# Minibinder design against a Hyphomicrobiales nuclear transport factor 2 family protein

Target sequence: MSDHAETIRKLYAAFVADDRTTAESLIAPGFTFTSPHDDALDRDAYFQTCWPNGGKIEDISVETVLVEGDTAYATYKATAPGGRTFRNVEVFTFDGRLVATVDVYFGAERVNGAFAAKPRS

Starting minibinder: LNLFEDLDGLSSEEKNYYYDAFLSFHRRIGKDENGKLKLDSKEKVEKVFDELYKEKPKEFQKSIDVLRDKIMKKFQ

The two are predicted to dock like this:
């Protein structure tokens, strides 16, 4: 069993619990966070702009964590206020035991179980 | 509460079960106005743990025990 999978699950639990101290213990000083909205935010910027969203998440249901060396892929379903649900893929890299990067791919959102896709133009 | 520390008695796989159990517990208990676990009713907390014991696979039992012990300290 890879310690990376344990770290990832612990990080999701800490994020939902708004336990920043635990999260800081799991991520590297040179950590960067990338998503459709953010391009390689550093550690301080991540905790300032992205971390507060964790307090708004009602649930993260982790489905799969696959580890290959110092890279891991996690899939999950999240539940947010207003009946919102979505599924994400997140790609983690590790520096030793610490998370070095997270790259987030957002799934389409459902509102009260209904798919609410917006046209790409 | 020290929910994510002092888990030395759990194996790596049991820690994964522990974090899953915590997320399931959190989903059922919900958050208070400050975004923290809503631990205002001992009876509700006990009911939620009863639900987890019934719903989770047998291998989760030790991990749920550890989580329950930590949470129930709030009511001591």
């Amino acid at each position: 069993m890879s310690d990376h999978a344990e770290t990832i699950r612990k990080l999701y639990a800490a994020f939902v619990a708004d336990d920043r101290t635990t999260a800081e213990s799991l991520i590297a000083p040179g950590f960067t966070f990338t998503s459709p909205h953010d391009d390689a935010l550093d550690r301080d910027a991540y905790f300032q702009t992205c971390w507060p969203n964790g307090g708004k998440i009602e649930d993260i249901s982790v489905e799969t964590v696959l580890v290959e060396g110092d890279t891991a892929y996690a899939t999950y379903k999240a539940t947010a206020p207003g009946g919102r649900t979505f599924r994400n893929v997140e790609v983690f890299t590790f520096d030793g035991r610490l998370v070095a990067t997270v790259d987030v791919y957002f799934g389409a959102e459902r509102v009260n179980g209904a798919f609410a896709a917006k046209p790409r133009s | 509460l020290n929910l994510f520390e002092d888990l030395d008695g759990l194996s790596s796989e049991e820690k994964n079960y522990y974090y899953d159990a915590f997320l399931s517990f959190h989903r059922r208990i919900g958050k208070d106005e400050n975004g923290k676990l809503k631990l205002d009713s001992k009876e509700k907390v006990e009911k939620v743990f009863d639900e987890l014991y019934k719903e989770k696979p047998k291998e989760f039992q030790k991990s749920i025990d550890v989580l329950r012990d930590k949470i129930m300290k709030k009511f001591q």

All structures and binding effects described here are predicted by computation; none comes from a laboratory measurement.

## Step 1: D20Q

D20Q, in the binder's first helix, is predicted to weaken binding. Asp20 has no lasting contact with the target, whereas Gln20 rests against target Arg9, and binder His26 stops packing on target Glu58. Removing a negative charge near an arginine may cost more than the new contact returns.

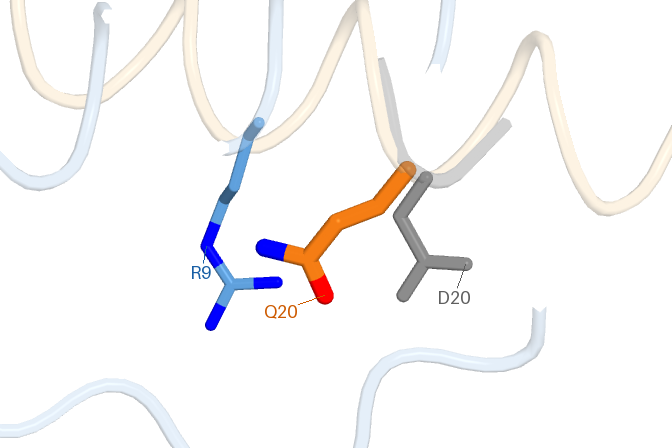
D20Q beside target Arg9, with the old side chain in gray, the new one in orange and target residues in blue. Only one of the repeated predictions is pictured each time, with dashes for its possible hydrogen bonds; a bond that most other predictions lack is treated as absent in the text.

## Step 2: K36L

K36L makes predicted binding much weaker. Lys36, in a binder loop, forms a salt bridge with target Asp18, which leucine cannot do, and the model finds no reliable placement for the variant. The lost charge pairing may contribute, though it need not explain the whole drop.

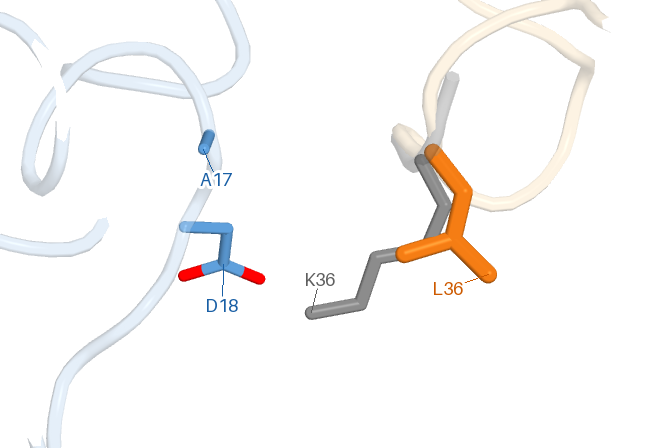
K36L near target Ala17 and Asp18.

## Step 3: L23M+K31R

L23M+K31R is predicted to be tolerated, with no real gain, and is not kept. In the first helix, Met23 retains leucine's contacts with target Ala13 and Val16 and also reaches Ile60. In the loop, Arg31 preserves lysine's hydrogen bond to the target's Val16 backbone and its packing on Gly55, adding a salt bridge to Asp18. Binder Lys36 loses its own bridge to Asp18, and His26 its packing on target Glu58, so gains and losses may cancel.

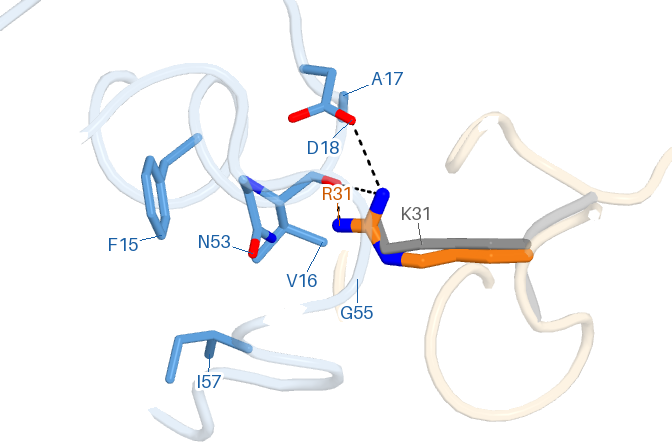
K31R with target residues including Val16, Asp18 and Gly55.

## Step 4: Y19Q

With Y19Q, the binder is far less likely to bind, by the model. Tyr19, in the first helix, lies against target Arg9, Lys10 and Ala13, while the glutamine variant has no dependable docking position. A broad ring probably covers the hydrocarbon parts of these side chains better than a slender amide.

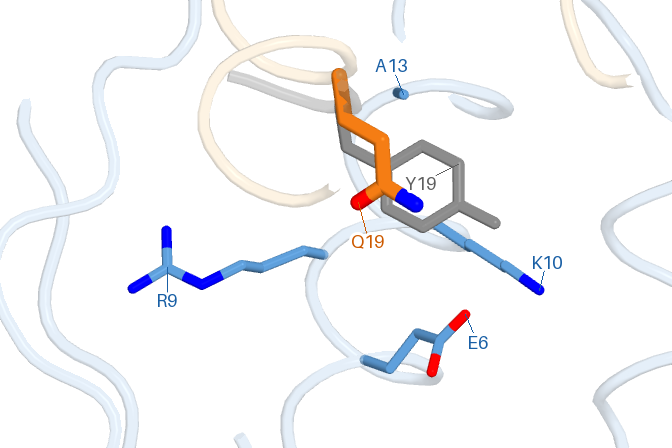
Y19Q with target Glu6, Arg9, Lys10 and Ala13.

## Step 5: K31N

K31N is predicted to be severely damaging. Binder Lys31 hydrogen-bonds to the backbone of target Val16 and touches Gly55; with asparagine, the model cannot settle on a complex. The shorter side chain may be unable to reach that backbone from the loop.

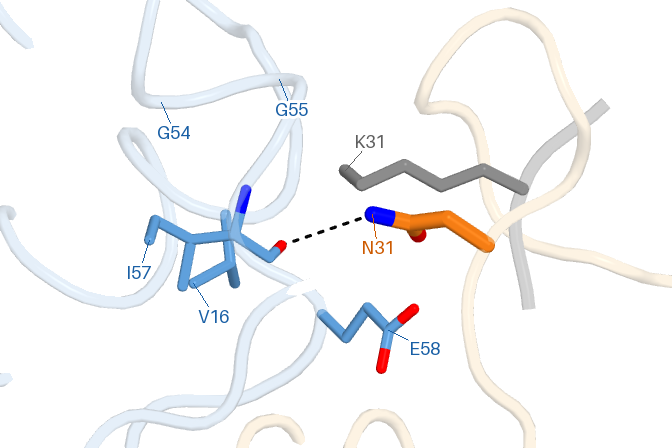
K31N with target residues including Val16, Gly54 and Gly55.

## Step 6: F4L+H26K

Predicted binding is much weaker with F4L+H26K. Phe4, in the binder's N-terminal loop, covers target Ala13, Ala14, Ala17 and Asp19. His26, in the first helix, contacts target Val16 and Glu58 and hydrogen-bonds to the Glu58 backbone. Both rings go at once and the resulting placement is uncertain, so neither edit can be singled out.

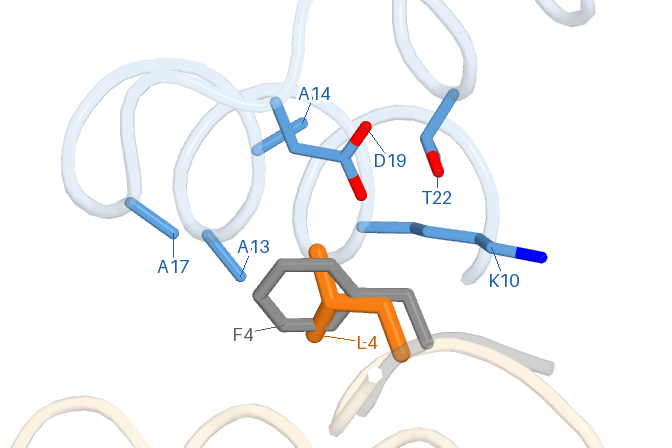
F4L with target residues including Ala13, Ala14, Ala17 and Asp19.

## Step 7: L23W+K36L

L23W+K36L is predicted to weaken binding. Trp23 extends the binder's contact with target Ala13 and Val16 to Tyr12, Asp59 and Ile60, while Leu36 touches target Asp18 without a salt bridge. Binder Phe4 and Lys31 gain contacts, but Ser12 and Asn16 lose theirs with target Glu6 and Arg9. The drop is smaller than with K36L alone, suggesting that tryptophan partly compensates.

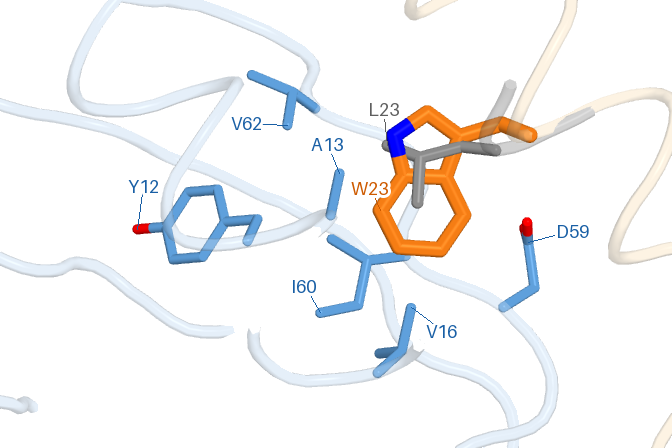
L23W with target residues including Tyr12, Val16, Asp59 and Ile60.

## Step 8: R27K

R27K is predicted to be advantageous and becomes the working design. From the binder's first helix, both arginine and lysine pack against target Asp59 and form a salt bridge with it. The unchanged contacts do not explain the gain.

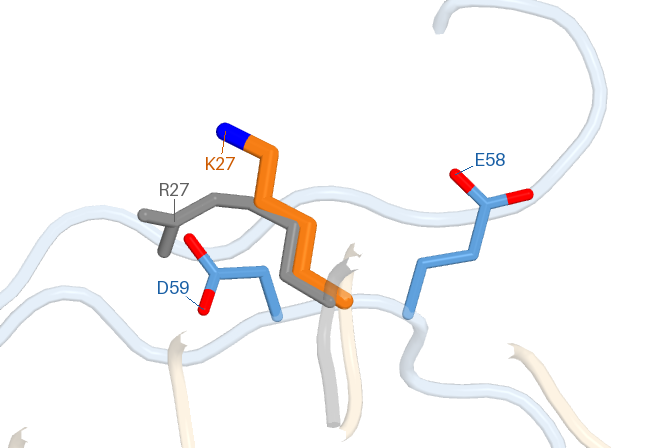
R27K beside target Glu58 and Asp59.

## Step 9: F22I

F22I is predicted to strengthen binding and joins R27K in the working design. Phe22, in the first helix, touches target Ala13 and Ala17, whereas Ile22 touches only Ala13. Binder His26 trades target Glu58 for Ala17, Leu23 packs on Ala13, and Phe4 swaps a backbone hydrogen bond to target Lys10 for packing. A smaller hydrophobic side chain may let its neighbours sit more comfortably on the target helix.

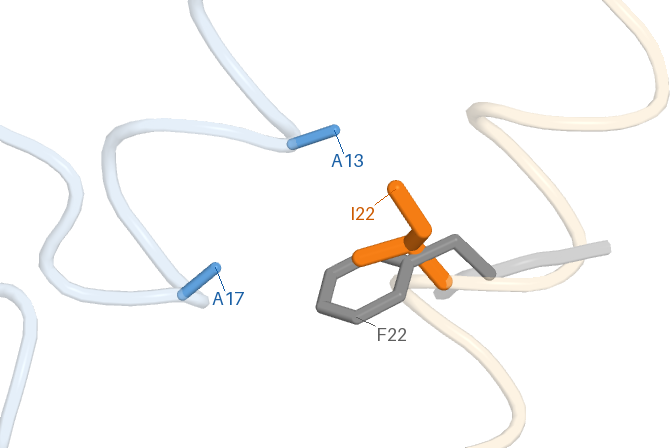
F22I facing target Ala13 and Ala17.

## Step 10: K15R+H26V

K15R+H26V makes predicted binding stronger, and both first-helix edits enter the working design. Lys15 only packs against target Glu6, while Arg15 adds a salt bridge. Val26 keeps histidine's contact with target Val16 but not with Ala17. Binder Tyr19 gains packing and a hydrogen bond to Glu6 as it leaves target Ala13, and Phe4 leaves Ala17. The tighter network around Glu6 is a plausible cause, but the credit cannot be divided between the edits.

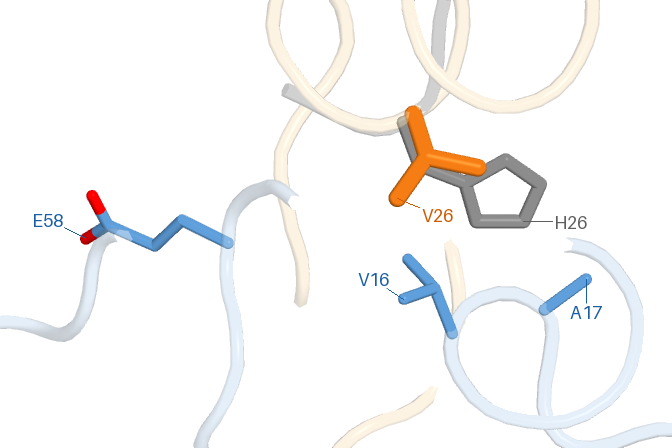
H26V with target Val16, Ala17 and Glu58.

## Step 11: K31Y

K31Y leaves predicted binding about the same and is not adopted. Binder Lys31 now hydrogen-bonds to the backbone of target Val16, Gly54 and Ile57. Tyr31 keeps the Val16 bond, adds one to Asn53 and lies against Gly54 and Gly55. Since tyrosine and arginine both fare better than asparagine, reach seems to matter more than charge here. Binder Lys36 also loses its salt bridge to target Asp18 at no net cost, so that bridge alone probably does not explain step 2.

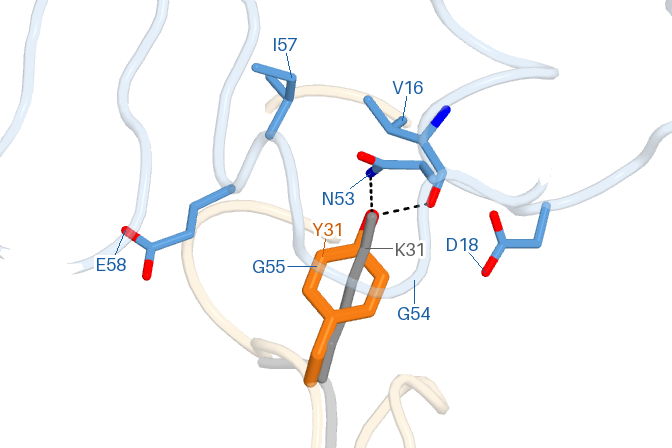
K31Y with target residues including Val16, Asn53, Gly54 and Gly55.

## Step 12: E13D+R15E

E13D+R15E, both in the first helix, leaves the binder less likely to bind, by the model. Glu13 only grazes target Met1, and Asp13 makes no lasting contact. Glu15 replaces the salt bridge with a negative charge close to target Glu6, and binder Tyr19 shifts from Glu6 back to target Ala13. Losing the charge pairing is the likelier cause, although the edits are not separated.

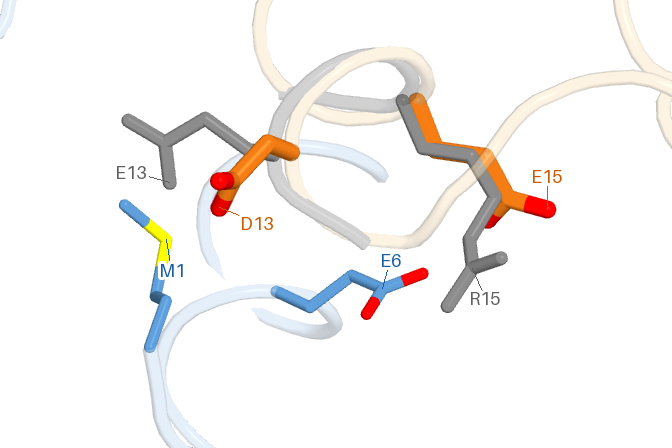
E13D+R15E near target Met1 and Glu6.

## Step 13: F4E

F4E is predicted to weaken binding sharply. Binder Phe4 spreads across target Lys10, Ala13, Ala14, Asp19 and Thr22, whereas Glu4 offers only a hydrogen bond to Ser25. Binder Leu3 gains a backbone hydrogen bond to target Asp19, and Asn16 loses contact with Arg9. These polar bonds apparently cannot replace a ring covering an alanine-rich patch.

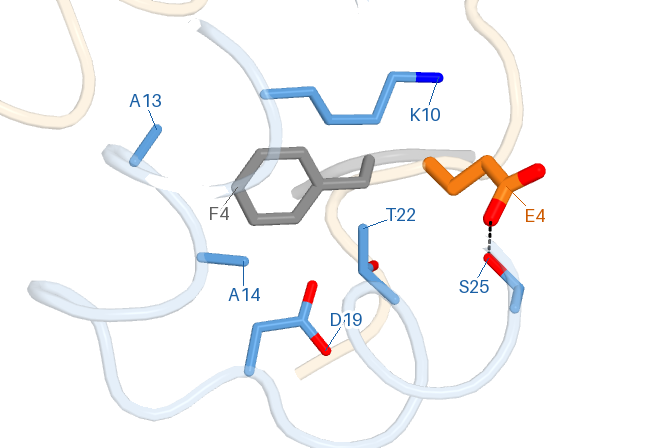
F4E with target residues including Ala13, Ala14, Asp19 and Ser25.

## Step 14: Y53R

Y53R is predicted to be neutral, and the working design stays as it is. Position 53 lies in the binder's second helix, where neither side chain makes lasting contact with the target, which probably explains the indifference.

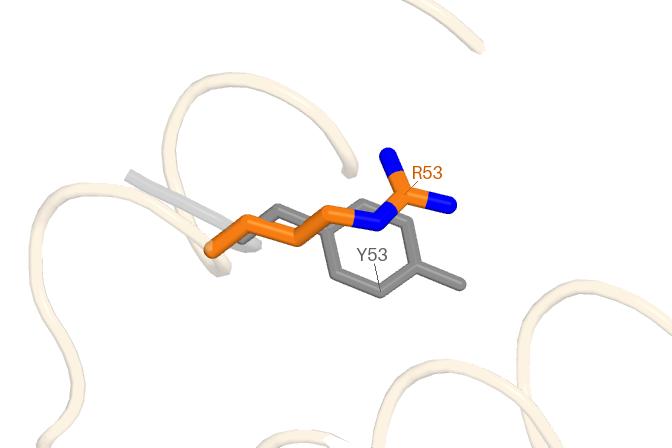
Y53R, with no target residue near enough to be shown.

## Step 15: N16L+K27Y

N16L+K27Y is predicted to be highly damaging. In the first helix, Asn16 rests against target Met1 and Arg9, and Lys27 pairs with target Asp59. The variant cannot be placed with any certainty. Tyrosine removes the charge that suits Asp59, but leucine may also fit poorly beside Arg9, and either could be responsible.

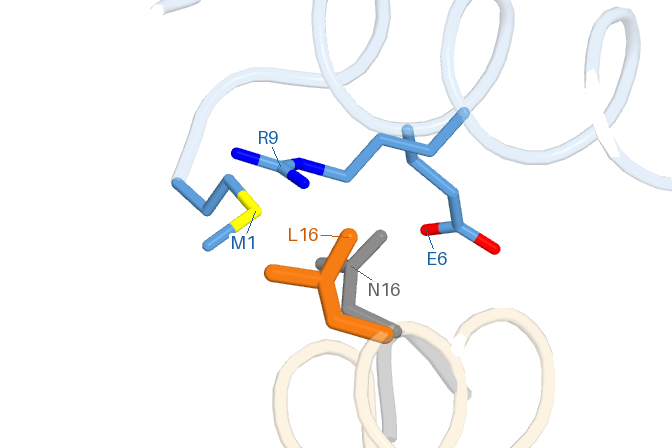
N16L near target Met1, Glu6 and Arg9, with the variant overlaid on the earlier design's pose.

## Step 16: R15M

With R15M, predicted binding is far weaker. Binder Arg15 packs and forms a salt bridge with target Glu6, while Met15 has no persistent contact. The binder shifts on the target, with Tyr19 leaving Glu6 and Leu23 leaving Ala13. This single edit suggests that a positive charge here helps position the helix. The contacts do not explain why methionine fares worse than the charge reversal in step 12.

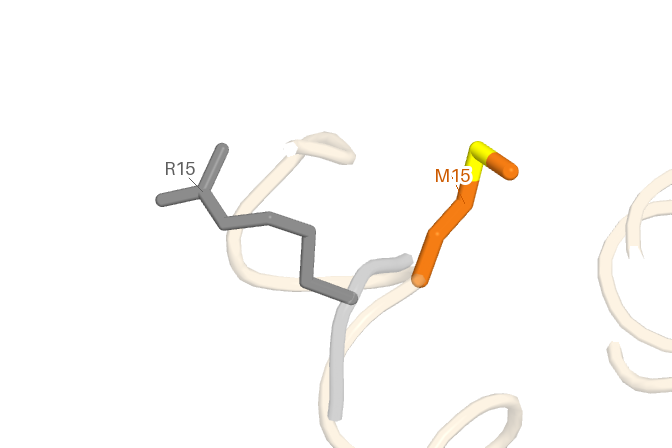
R15M, with the old binder overlaid on the new pose and no target residue near enough to be shown.

## Step 17: Y19G+L23F

By the model, Y19G+L23F is much less likely to bind. Binder Tyr19 hydrogen-bonds to target Glu6 and lies along Arg9 and Lys10, and Leu23 sits on target Ala13 and Val16. No convincing complex emerges for the variant. Glycine removes the ring and may loosen the helix, while the effect of Phe23 alone is unknown.

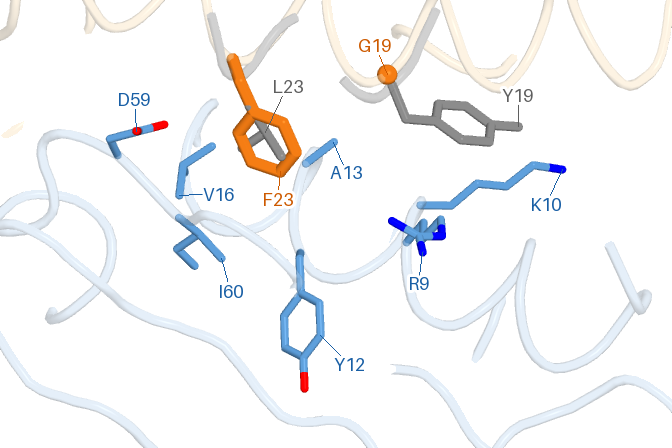
Y19G+L23F with target residues including Arg9, Lys10, Ala13 and Val16.

## Step 18: Y19Q

Y19Q, now made in the current working design, is again predicted to weaken binding greatly. Of tyrosine's contacts with target Glu6, Arg9 and Lys10, Gln19 keeps only Arg9. Binder Phe4 loses target Ala14 and Asp19, and Arg15 stops packing on Glu6, despite new contacts from binder Asn2, Leu3 and Val26. The ring appears to support its neighbours' contacts as well as its own.

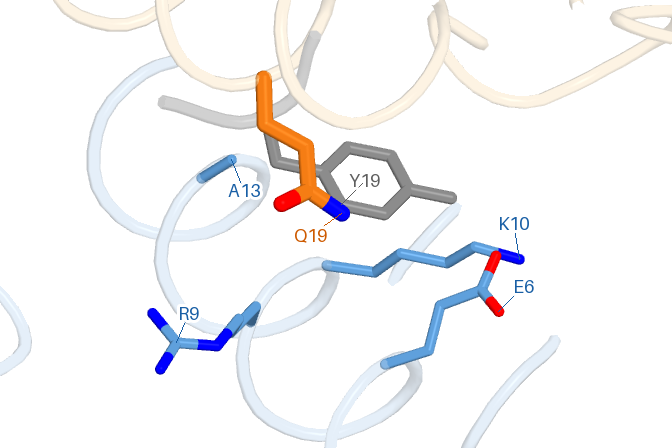
Y19Q in the current working design, with target Glu6, Arg9, Lys10 and Ala13.

## The final design

The best design is the one from step 10, carrying K15R+F22I+H26V+R27K. Its predicted binding is much stronger than that of the start, and its interface is modelled with confidence.

Final sequence: LNLFEDLDGLSSEERNYYYDAILSFVKRIGKDENGKLKLDSKEKVEKVFDELYKEKPKEFQKSIDVLRDKIMKKFQ

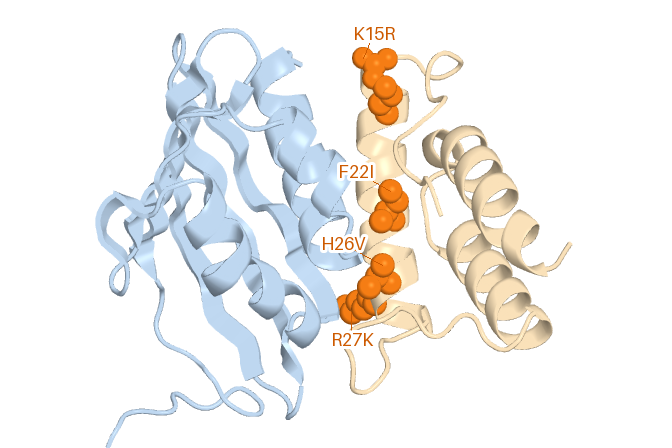
The final complex, with the target in pale blue, the binder in pale orange and the side chains that differ from the start as orange spheres.

## What the predictions favor

The predictions favor a binder that covers the target's helical face from Glu6 to Val16 and pairs with the acidic residues around it. Aromatic rings suit binder positions 4 and 19: phenylalanine over target Ala13 and Ala14, and tyrosine along Arg9 and Lys10 with a hydrogen bond to Glu6. Aliphatic side chains at binder positions 22, 23 and 26 suit target Ala13 and Val16, and extra bulk brings no net gain in the variants tried.

Positive charges are favored at binder position 15 for target Glu6 and at 27 for Asp59, where lysine does better than arginine. Lys36 is worth keeping near target Asp18, although its salt bridge is not always required. Binder position 31 appears to need enough length to hydrogen-bond to the target's Val16 backbone.

The changes to avoid are polar replacements for the rings at binder positions 4 and 19, methionine or an acid at 15, a short side chain at 31, leucine at 36 and glutamine at 20. Added contacts alone are a poor guide to stronger predicted binding.